# Reading a nanobody interface on an alpha/beta hydrolase-like domain

The target is a KANL3/Tex30 alpha/beta hydrolase-like domain-containing protein from a Dehalococcoidia bacterium. The sequence used here may be just one domain of it.

Target sequence: MFLKPTVSRAEGLVIGGKSMGGRIASMVAEEAGVAGVVCFGYPFHPPGKPDRLRTAHLEPIRTPVLILQGERDPFGRREEVAGYGLSEQVRLHWLVDGDHGLKPRKASGRTEAENLAEAVGEAARFVFEVTGG

The binder is a nanobody (VHH) of 121 residues. Both chains are numbered sequentially, without an antibody numbering scheme.

Starting nanobody: QVQLQESGGGLVQAGGSLRLSCAASGRTSGISEMGWYRQAPGKERELVATILNIGITDYADSVRGRFTIARDNAKNTVYLQMNSLNPEDTAVYYCNADDGGYDPYSAKFYWGQGTQVTVSS

A model of the two together, with the target as the first chain:
């Protein structure tokens, strides 16, 4: 039997998405009262425009956010993101040599399937963690 | 092929209000996000407020609660209501439009020419 939560906020929910969907989820998370946000490939800035940051709401955010990001993602590379002033509630998990789709180059020694499996595993651990397991 | 035209800037005393408008014309069907940036003398251009075509907004901390962004999708126009202005809000305000939020590699970004806002004490 499935039982609905009795509280007025969405405290038992984790929301998220890929790219723009993940960004939108993170923008509505505090108003919605969700337990956490998962984003696959957060679009920190447009490719080639690193000064056009989409991080203003992530600086003060108090909702846990997991971002699963490829190291070579042109929307926010590992070395760029290290300098951002993100809330302690925002956790980055980096996928080796991954692009915006988490796809690594062949020379990296990793496959797309391995990066995706790692990302899904990390997301599952995060969901368990923020929903009280 | 999007043109942005700002209006509504000017001189106002501290504590006052202004409303900026930015009308988009041209090939506007792909615009997914519009917003306002500002650049004060000697400072870098910074985000003020942004609004997605689905109505979700975001604001710089320095203006939150004082400024309100609104969008009329039918007119492809964005407005910035600026209340409780102080001298630190003095800047050139630039309208911006982003038409590529759904296509990661073909994003196009358009800027207006800017409108001056001056807040005197």
């Amino acid at each position: 039997m499935f039982l609905k939560p009795t509280v007025s906020r969405a405290e038992g929910l984790v929301i998220g998405g890929k790219s723009m969907g993940g960004r939108i989820a993170s923008m509505v998370a505090e108003e919605a009262g969700v337990a956490g946000v998962v984003c696959f490939g957060y679009p920190f800035h447009p490719p080639g425009k690193p000064d056009r940051l989409r991080t203003a709401h992530l600086e003060p955010i108090r909702t846990p956010v997991l971002i699963l990001q490829g190291e070579r993602d042109p929307f926010g590379r590992r070395e760029e993101v290290a300098g951002y002033g993100l809330s302690e509630q925002v956790r980055l998990h980096w996928l080796v040599d991954g692009d915006h789709g988490l796809k690594p180059r062949k020379a990296s020694g990793r496959t797309e399937a391995e990066n995706l499996a790692e990302a899904v595993g990390e997301a599952a651990r995060f969901v368990f963690e923020v929903t009280g397991g | 092929q999007v043109q942005l035209q700002e209006s509504g800037g000017g001189l106002v005393q501290a504590g006052g209000s202004l409303r900026l408008s930015c009308a988009a014309s041209g090939r506007t069907s792909g615009i997914s996000e519009m917003g306002w940036y500002r650049q004060a003398p000697g400072k870098e251009r910074e985000l003020v407020a942004t609004i997605l075509n689905i109505g979700i907004t975001d604001y710089a901390d320095s203006v939150r609660g004082r400024f309100t962004i609104a969008r009329d999708n039918a007119k492809n126009t964005v407005y910035l209501q600026m209340n409780s202005l102080n001298p630190e809000d003095t800047a050139v305000y630039y309208c911006n439009a982003d038409d590529g939020g759904y296509d990661p590699y073909s994003a196009k970004f358009y800027w207006g020419q800017g409108t001056q806002v001056t807040v005197s004490s």

The site has a helical part, which includes the target's M20, R23, I24, M27, V28 and H57. Its loops contribute S19, P46, P47, K49, R52, R54, P74, F75 and H100. At the start, the nanobody's CDR1 and CDR2 face the helices, while CDR3 and two framework residues meet the loops.

Every structure and effect described here is a computed prediction, and none has been confirmed by experiment. Each mutant is made from the best design so far, called the template, and compared with it. Mutations always refer to the nanobody.

## CDR2 and CDR3 on the target surface

The first mutant combines Y59→L with Y105→F, and predicted affinity falls. In the template, Y59 in CDR2 only grazes the target's A56, while Y105 in CDR3 rests against the target's P74. Both mutations remove a hydroxyl, and leucine also gives up the ring. The mutant has no reliable modelled pose, and the two effects cannot be separated.

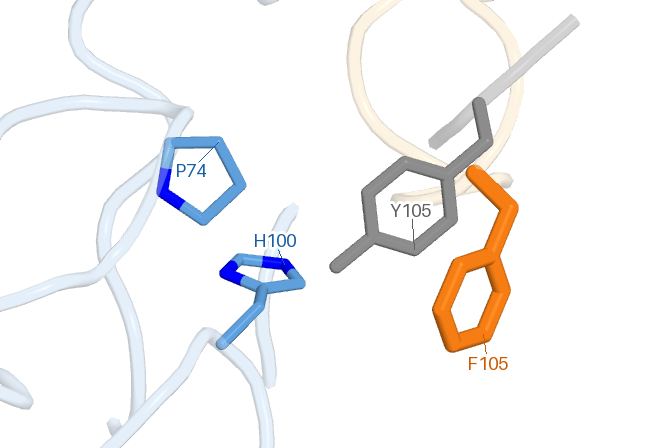
Y105→F is shown near the target's P74 and H100, with the old side chain gray, the new one orange and target residues blue. Throughout, dashed lines are the polar contacts of just the one model drawn; some don't hold up in repeat predictions, and the text doesn't count them.

D98→Q together with Y105→P is predicted to diminish binding sharply. The nanobody's D98 forms a salt bridge with the target's R54, and neutral glutamine cannot supply that charge. Proline removes the ring that lies on the target's P74 and also constrains the CDR3 backbone. Either could explain why the mutant cannot be placed with confidence.

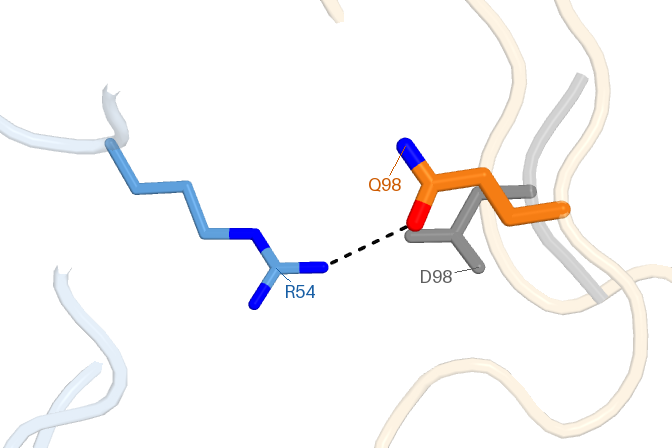
D98→Q is shown beside the target's R54.

With I54→D alone, the nanobody is expected to be a much weaker binder. This CDR2 isoleucine makes only glancing contact with the target's I24, yet no dependable pose survives its replacement. A likely reason is that a carboxylate gives up water next to a hydrocarbon side chain and gets nothing in return. Even a light contact can restrict the chemistry a position accepts.

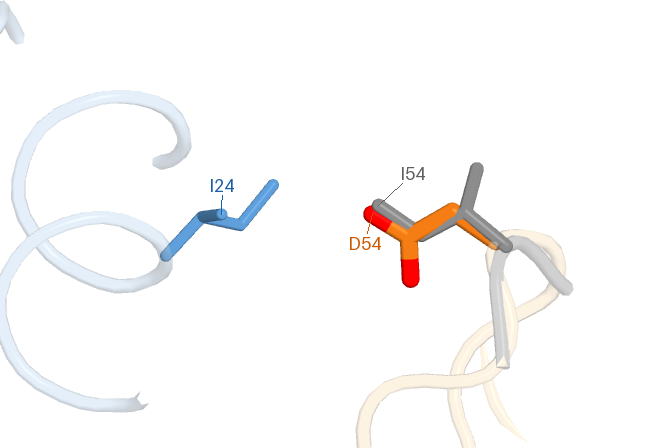
I54→D is shown near the target's I24, with the mutant laid onto the template's pose.

## The F75 patch and the helical face

The triple mutant E33→Q, N96→F and P104→W is predicted to destabilize the complex severely. In the template, E33 in CDR1 pairs with the target's R23, N96 hydrogen-bonds to the target's R52, and P104 lies against the target's F75. The mutations remove a charge, remove a polar amide and add a bulky ring. With the pose uncertain, no single one can be blamed.

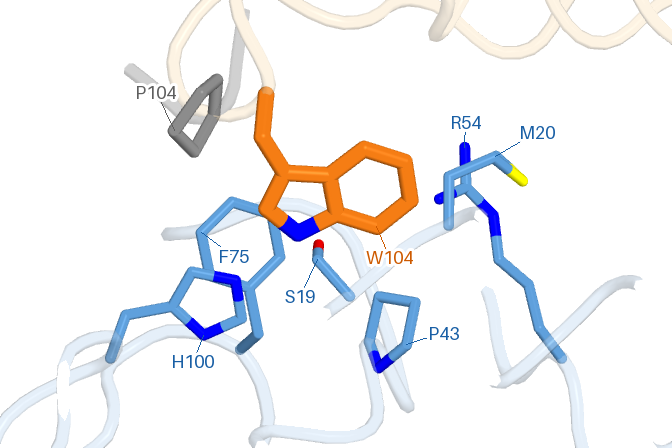
P104→W is shown among the target's S19, M20, P43, R54, F75 and H100.

P104→F by itself lowers predicted affinity. The phenylalanine keeps proline's contact with the target's F75 and also reaches S19, M20 and P43. More contact therefore need not make a better design. The added packing does not explain the loss, though a large nonpolar ring may be a poor neighbor for the hydroxyl of the target's S19.

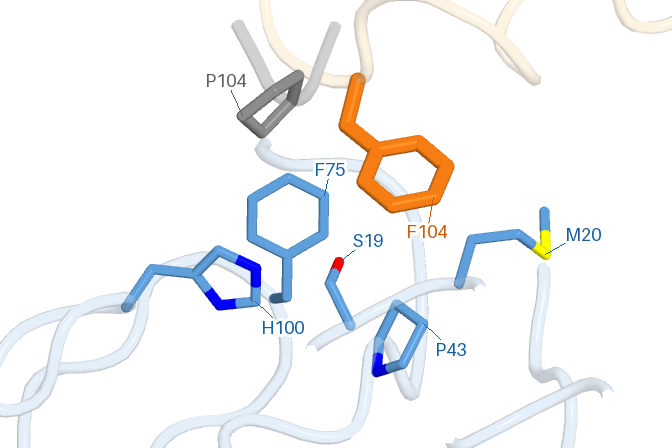
P104→F is shown with the target's S19, M20, P43, F75 and H100.

For I56→M, predicted affinity drops steeply. The nanobody's I56 sits on the target's helical M27 and V28, and with methionine the arrangement of the complex becomes uncertain. Both side chains are hydrophobic, so shape probably matters here. Isoleucine is branched and compact, whereas methionine is longer and more flexible.

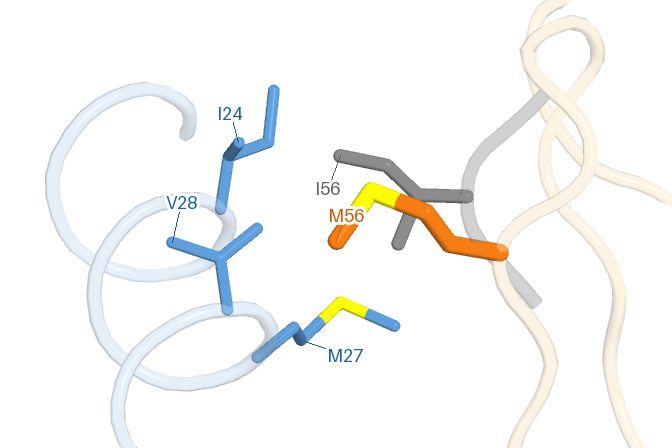
I56→M is shown against the target's I24, M27 and V28.

Combining E33→Y, T57→M and P104→Y is expected to give a far weaker binder. Tyrosine cannot reproduce the salt bridge from E33 to the target's R23. The nanobody's T57 only brushes the target's M27, and position 104 again receives an aromatic ring beside the target's F75. No trustworthy pose emerges to distinguish these effects.

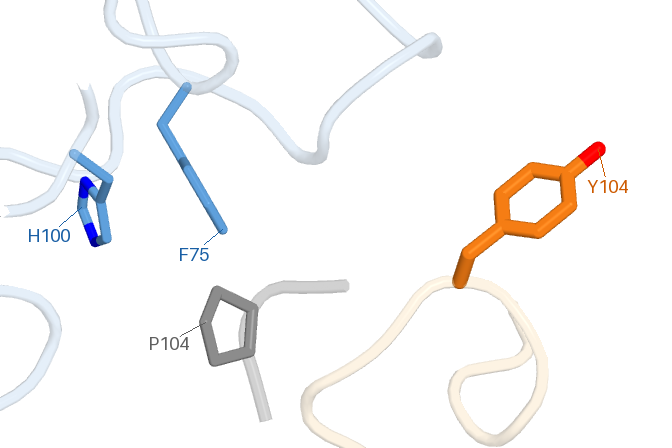
P104→Y is shown near the target's F75 and H100, with the mutant laid onto the template's pose.

D98→Y, G101→T and P104→K together are predicted to diminish binding greatly, and the mutant finds no convincing pose. In the template, D98 pairs with the target's R54, G101 skims M20 and P104 contacts F75. Removing an acid while adding a lysine makes CDR3 more positive, which plausibly suits an arginine-rich site poorly. Threonine may also restrict a loop that glycine leaves flexible.

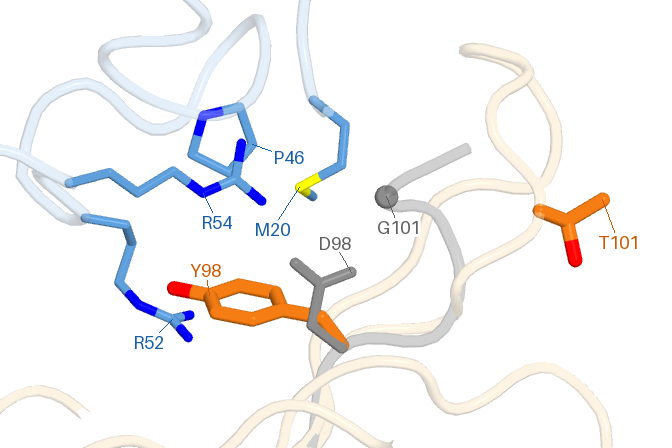
D98→Y and G101→T are shown near the target's M20, P46, R52 and R54, with the mutant laid onto the template's pose.

## CDR3 around S19 and P46

The pair G100→N and A107→S is predicted to boost binding. Neither glycine nor asparagine at the nanobody's position 100 holds a steady contact, and S107 only grazes the target's P46, where alanine had no lasting partner. Elsewhere, the nanobody's Y105 gains packing against the target's H100. These small changes explain little directly, although the loop may settle differently. Both mutations enter the template.

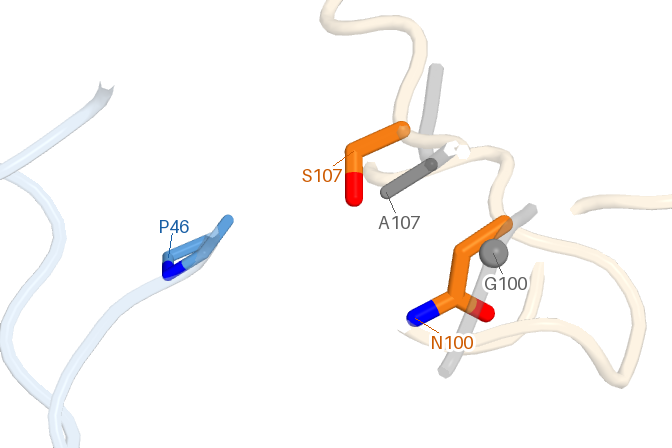
A107→S and G100→N are shown with the target's P46.

P104→E raises predicted affinity further. Glutamate preserves the contact with the target's F75 and adds a hydrogen bond to its S19, although the nanobody's Y105 loses its packing on the target's H100. The side chain seems to suit a mixed patch, with methylene groups for the ring and a carboxylate for the hydroxyl. Phenylalanine could offer only the packing. E104 is carried forward.

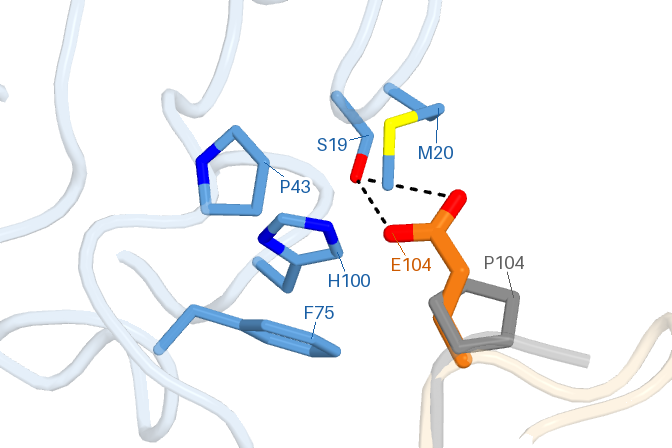
P104→E is shown with the target's S19, M20, P43, F75 and H100.

With I54→Y and E104→F, predicted affinity falls a long way. In this template the nanobody's I54 packs against the target's I24, where tyrosine may be too large. Phenylalanine cannot make the hydrogen bond from E104 to the target's S19. The result agrees with the earlier phenylalanine mutant, but the pose is unreliable and either mutation could contribute.

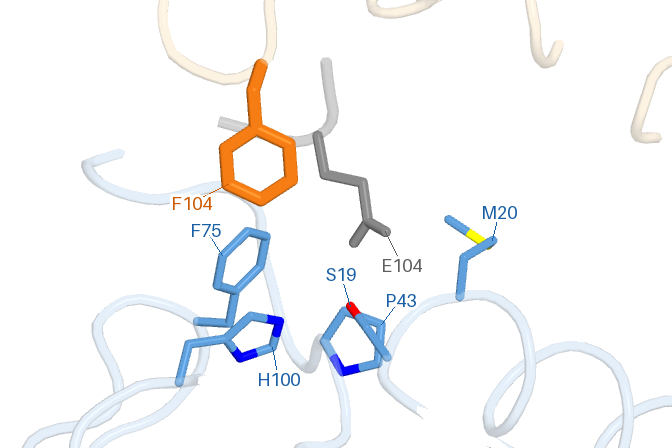
E104→F is shown near the target's S19, M20, P43, F75 and H100, with the mutant laid onto the template's pose.

The mutant carrying D58→G, S107→R and F109→Y is expected to bind much more weakly and has no well-defined pose. The nanobody's D58 hydrogen-bonds to both the side chain and the backbone of the target's H57, and glycine has no side chain to do so. S107 now lies on the target's P46, while F109 covers P46, K49 and R52. Arginine brings positive charge toward that already basic loop, and tyrosine adds a hydroxyl that needs room.

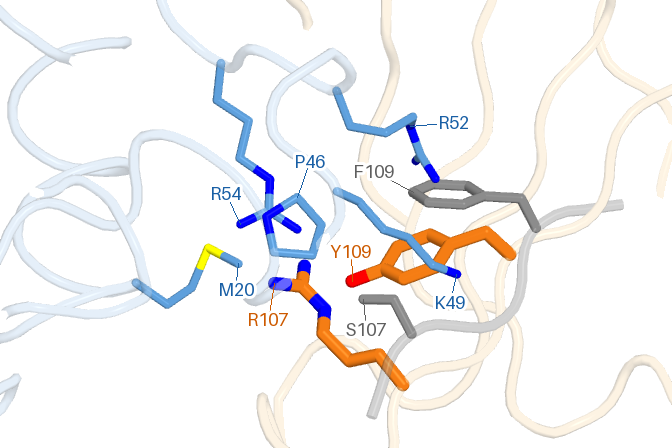
F109→Y and S107→R are shown with the target's M20, P46, K49, R52 and R54.

L52→N with S107→I is predicted to destabilize the complex strongly. The nanobody's L52 nestles against the target's I24 and M27, a nonpolar surface with little to offer an amide. Isoleucine, meanwhile, puts a branched group where the small S107 meets the target's P46. Both are plausible costs, but no credible pose is available to test them.

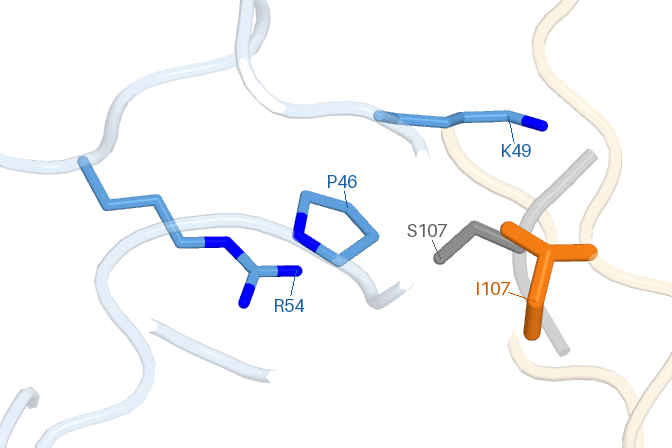
S107→I is shown near the target's P46, K49 and R54, with the mutant laid onto the template's pose.

## The basic loop and neighboring contacts

Together, G101→L, Y105→W and F109→E are predicted to stabilize the complex. Position 101 has no steady partner before or after. Y105 in the template contacts the target's P47 and F75, and the broader tryptophan extends that packing to P74 and H100. At position 109, glutamate trades the ring's packing on the target's P46 and R52 for salt bridges with K49 and R52, while still lying against K49.

The surroundings adjust too. The nanobody's Y37 and N96 gain hydrogen bonds to the target's R52, and Y37 also packs against it. D98 loses its salt bridge with the target's R54, and S107 leaves P46. Broader packing and better charge matching are both reasonable explanations, but no mutation is isolated. All three join the template.

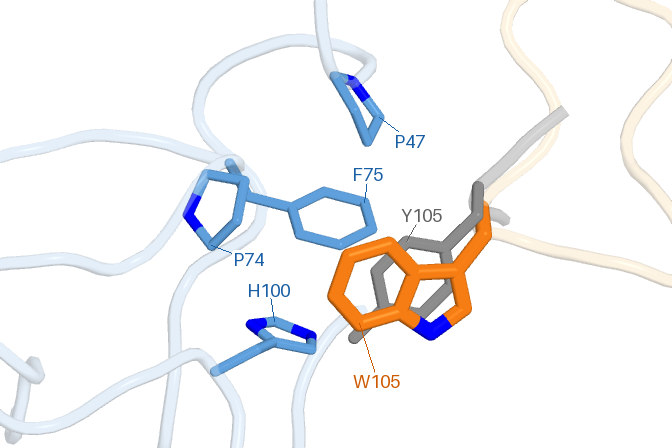
Y105→W is shown among the target's P47, P74, F75 and H100.

L52→V, N96→G and D98→A cause a large fall in predicted affinity. Valine shortens the side chain that reaches the target's I24 and M27. In this template, N96 hydrogen-bonds to the target's R52 and D98 forms a salt bridge with that same arginine, and neither glycine nor alanine can stand in. With both parts of the site affected, the mutant cannot be positioned reliably.

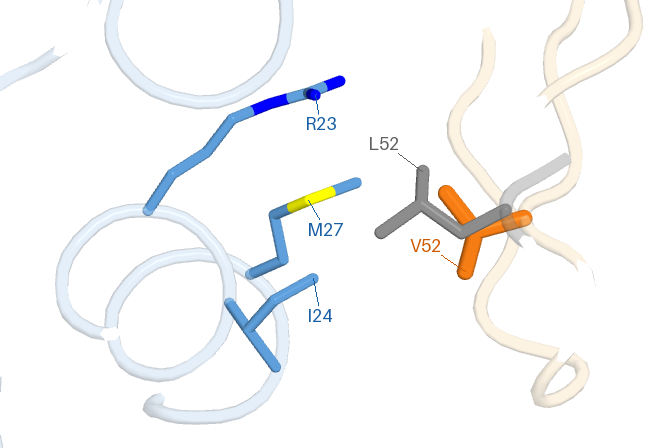
L52→V is shown beside the target's R23, I24 and M27.

## CDR2 beside M27 and H57

D58→L is expected to make a weaker binder. Leucine packs against the target's M27 and H57 but gives up aspartate's hydrogen bonds to the histidine's side chain and backbone. Elsewhere, the nanobody's E104 gains a hydrogen bond to the backbone of the target's M20, and E109 gains packing on R52. The nanobody's Y37 and I54 lose their packing on the target's R52 and I24, respectively. The new contacts apparently do not repay these losses.

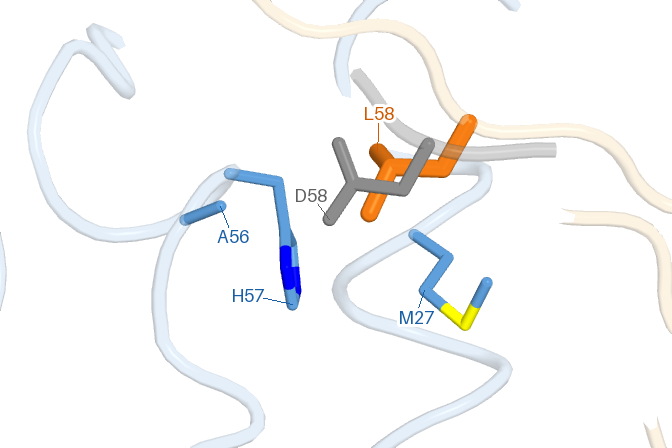
D58→L is shown with the target's M27, A56 and H57.

Pairing L52→Y with S107→F is predicted to diminish binding markedly. In the template, L52 fits against the target's I24 and M27, and S107 now rests on its K49. Each mutation puts an aromatic ring in place of a smaller side chain. Crowding is a reasonable guess, though the uncertain pose cannot show where.

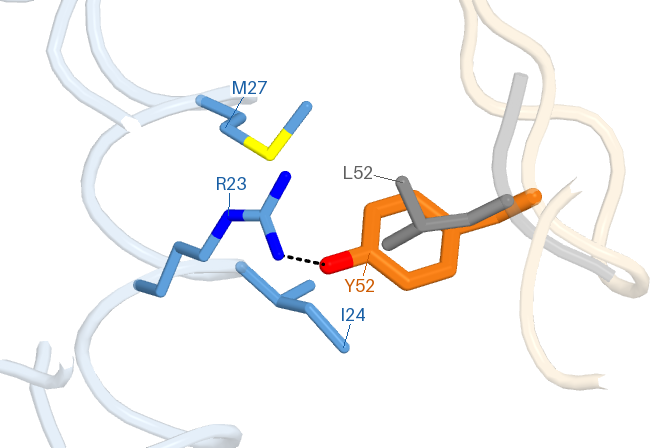
L52→Y is shown beside the target's R23, I24 and M27.

With D58→E and S107→P, predicted affinity falls sharply. Glutamate keeps the negative charge and the hydrogen bond to the backbone of the target's H57, and it packs on M27 and H57, but the bond to the histidine side chain disappears. Proline contacts the target's P46 where serine touched K49. The nanobody's Y37 and W105 also lose their packing on the target's R52 and P47, respectively. Aspartate's shorter reach may matter, and proline may distort CDR3.

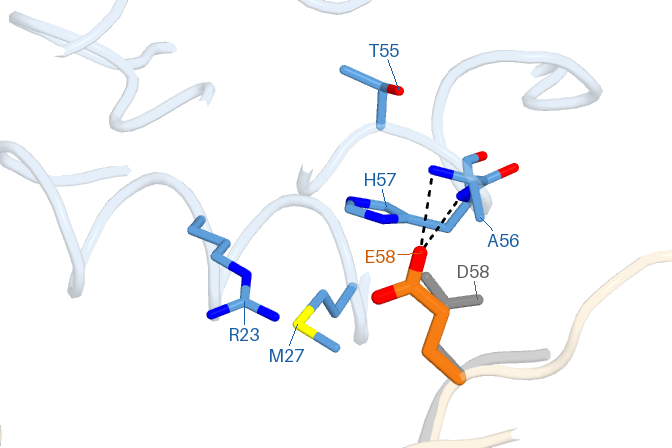
D58→E is shown with the target's R23, M27, T55, A56 and H57.

## What the target wants from a binder

The best design overall carries G100→N, G101→L, P104→E, Y105→W, A107→S and F109→E, all in CDR3. It is expected to be a far stronger binder than the starting nanobody, and its interface is modelled with confidence.

Final nanobody: QVQLQESGGGLVQAGGSLRLSCAASGRTSGISEMGWYRQAPGKERELVATILNIGITDYADSVRGRFTIARDNAKNTVYLQMNSLNPEDTAVYYCNADDNLYDEWSSKEYWGQGTQVTVSS

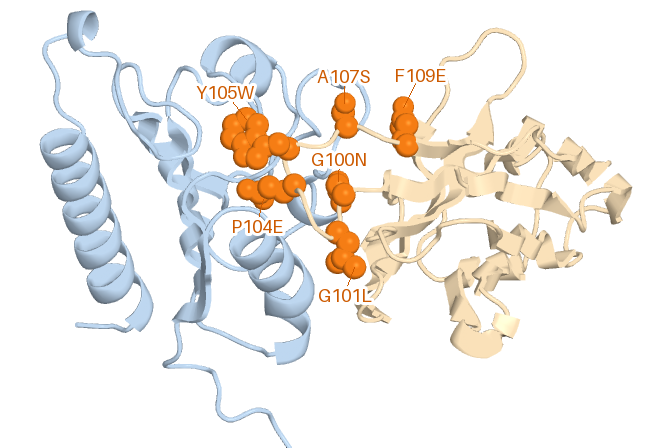
The whole final complex is shown with the target pale blue, the nanobody pale orange and the side chains that differ from the start as orange spheres.

On the helical face, the predictions favor keeping the nanobody's aliphatic L52, I54 and I56 against the target's I24, M27 and V28. Polar partners flank this patch, with the nanobody's E33 paired to the target's R23 and its D58 hydrogen-bonded to H57. Single mutations support I54, I56 and D58, while the evidence for L52 and E33 comes from combinations.

At the basic loop, they favor acids and hydrogen-bonding groups. The nanobody's Y37, N96, D98 and E109 converge on the target's R52, and E109 also pairs with K49, beside the small S107. Near the target's F75, they favor glutamate at position 104, which both packs and hydrogen-bonds to the target's S19 and, in the final model, H100. The best design also spreads W105 across the target's P47, P74, F75 and H100, though that mutation is never tested alone.

The predictions argue against charge or altered shape in the aliphatic CDR2 patch, an aromatic ring at position 104, and the loss of the hydrogen bonds at position 58. Less directly, they discourage removing the acids that face the target's arginines, adding positive charge to CDR3, or putting a bulky residue or proline at position 107.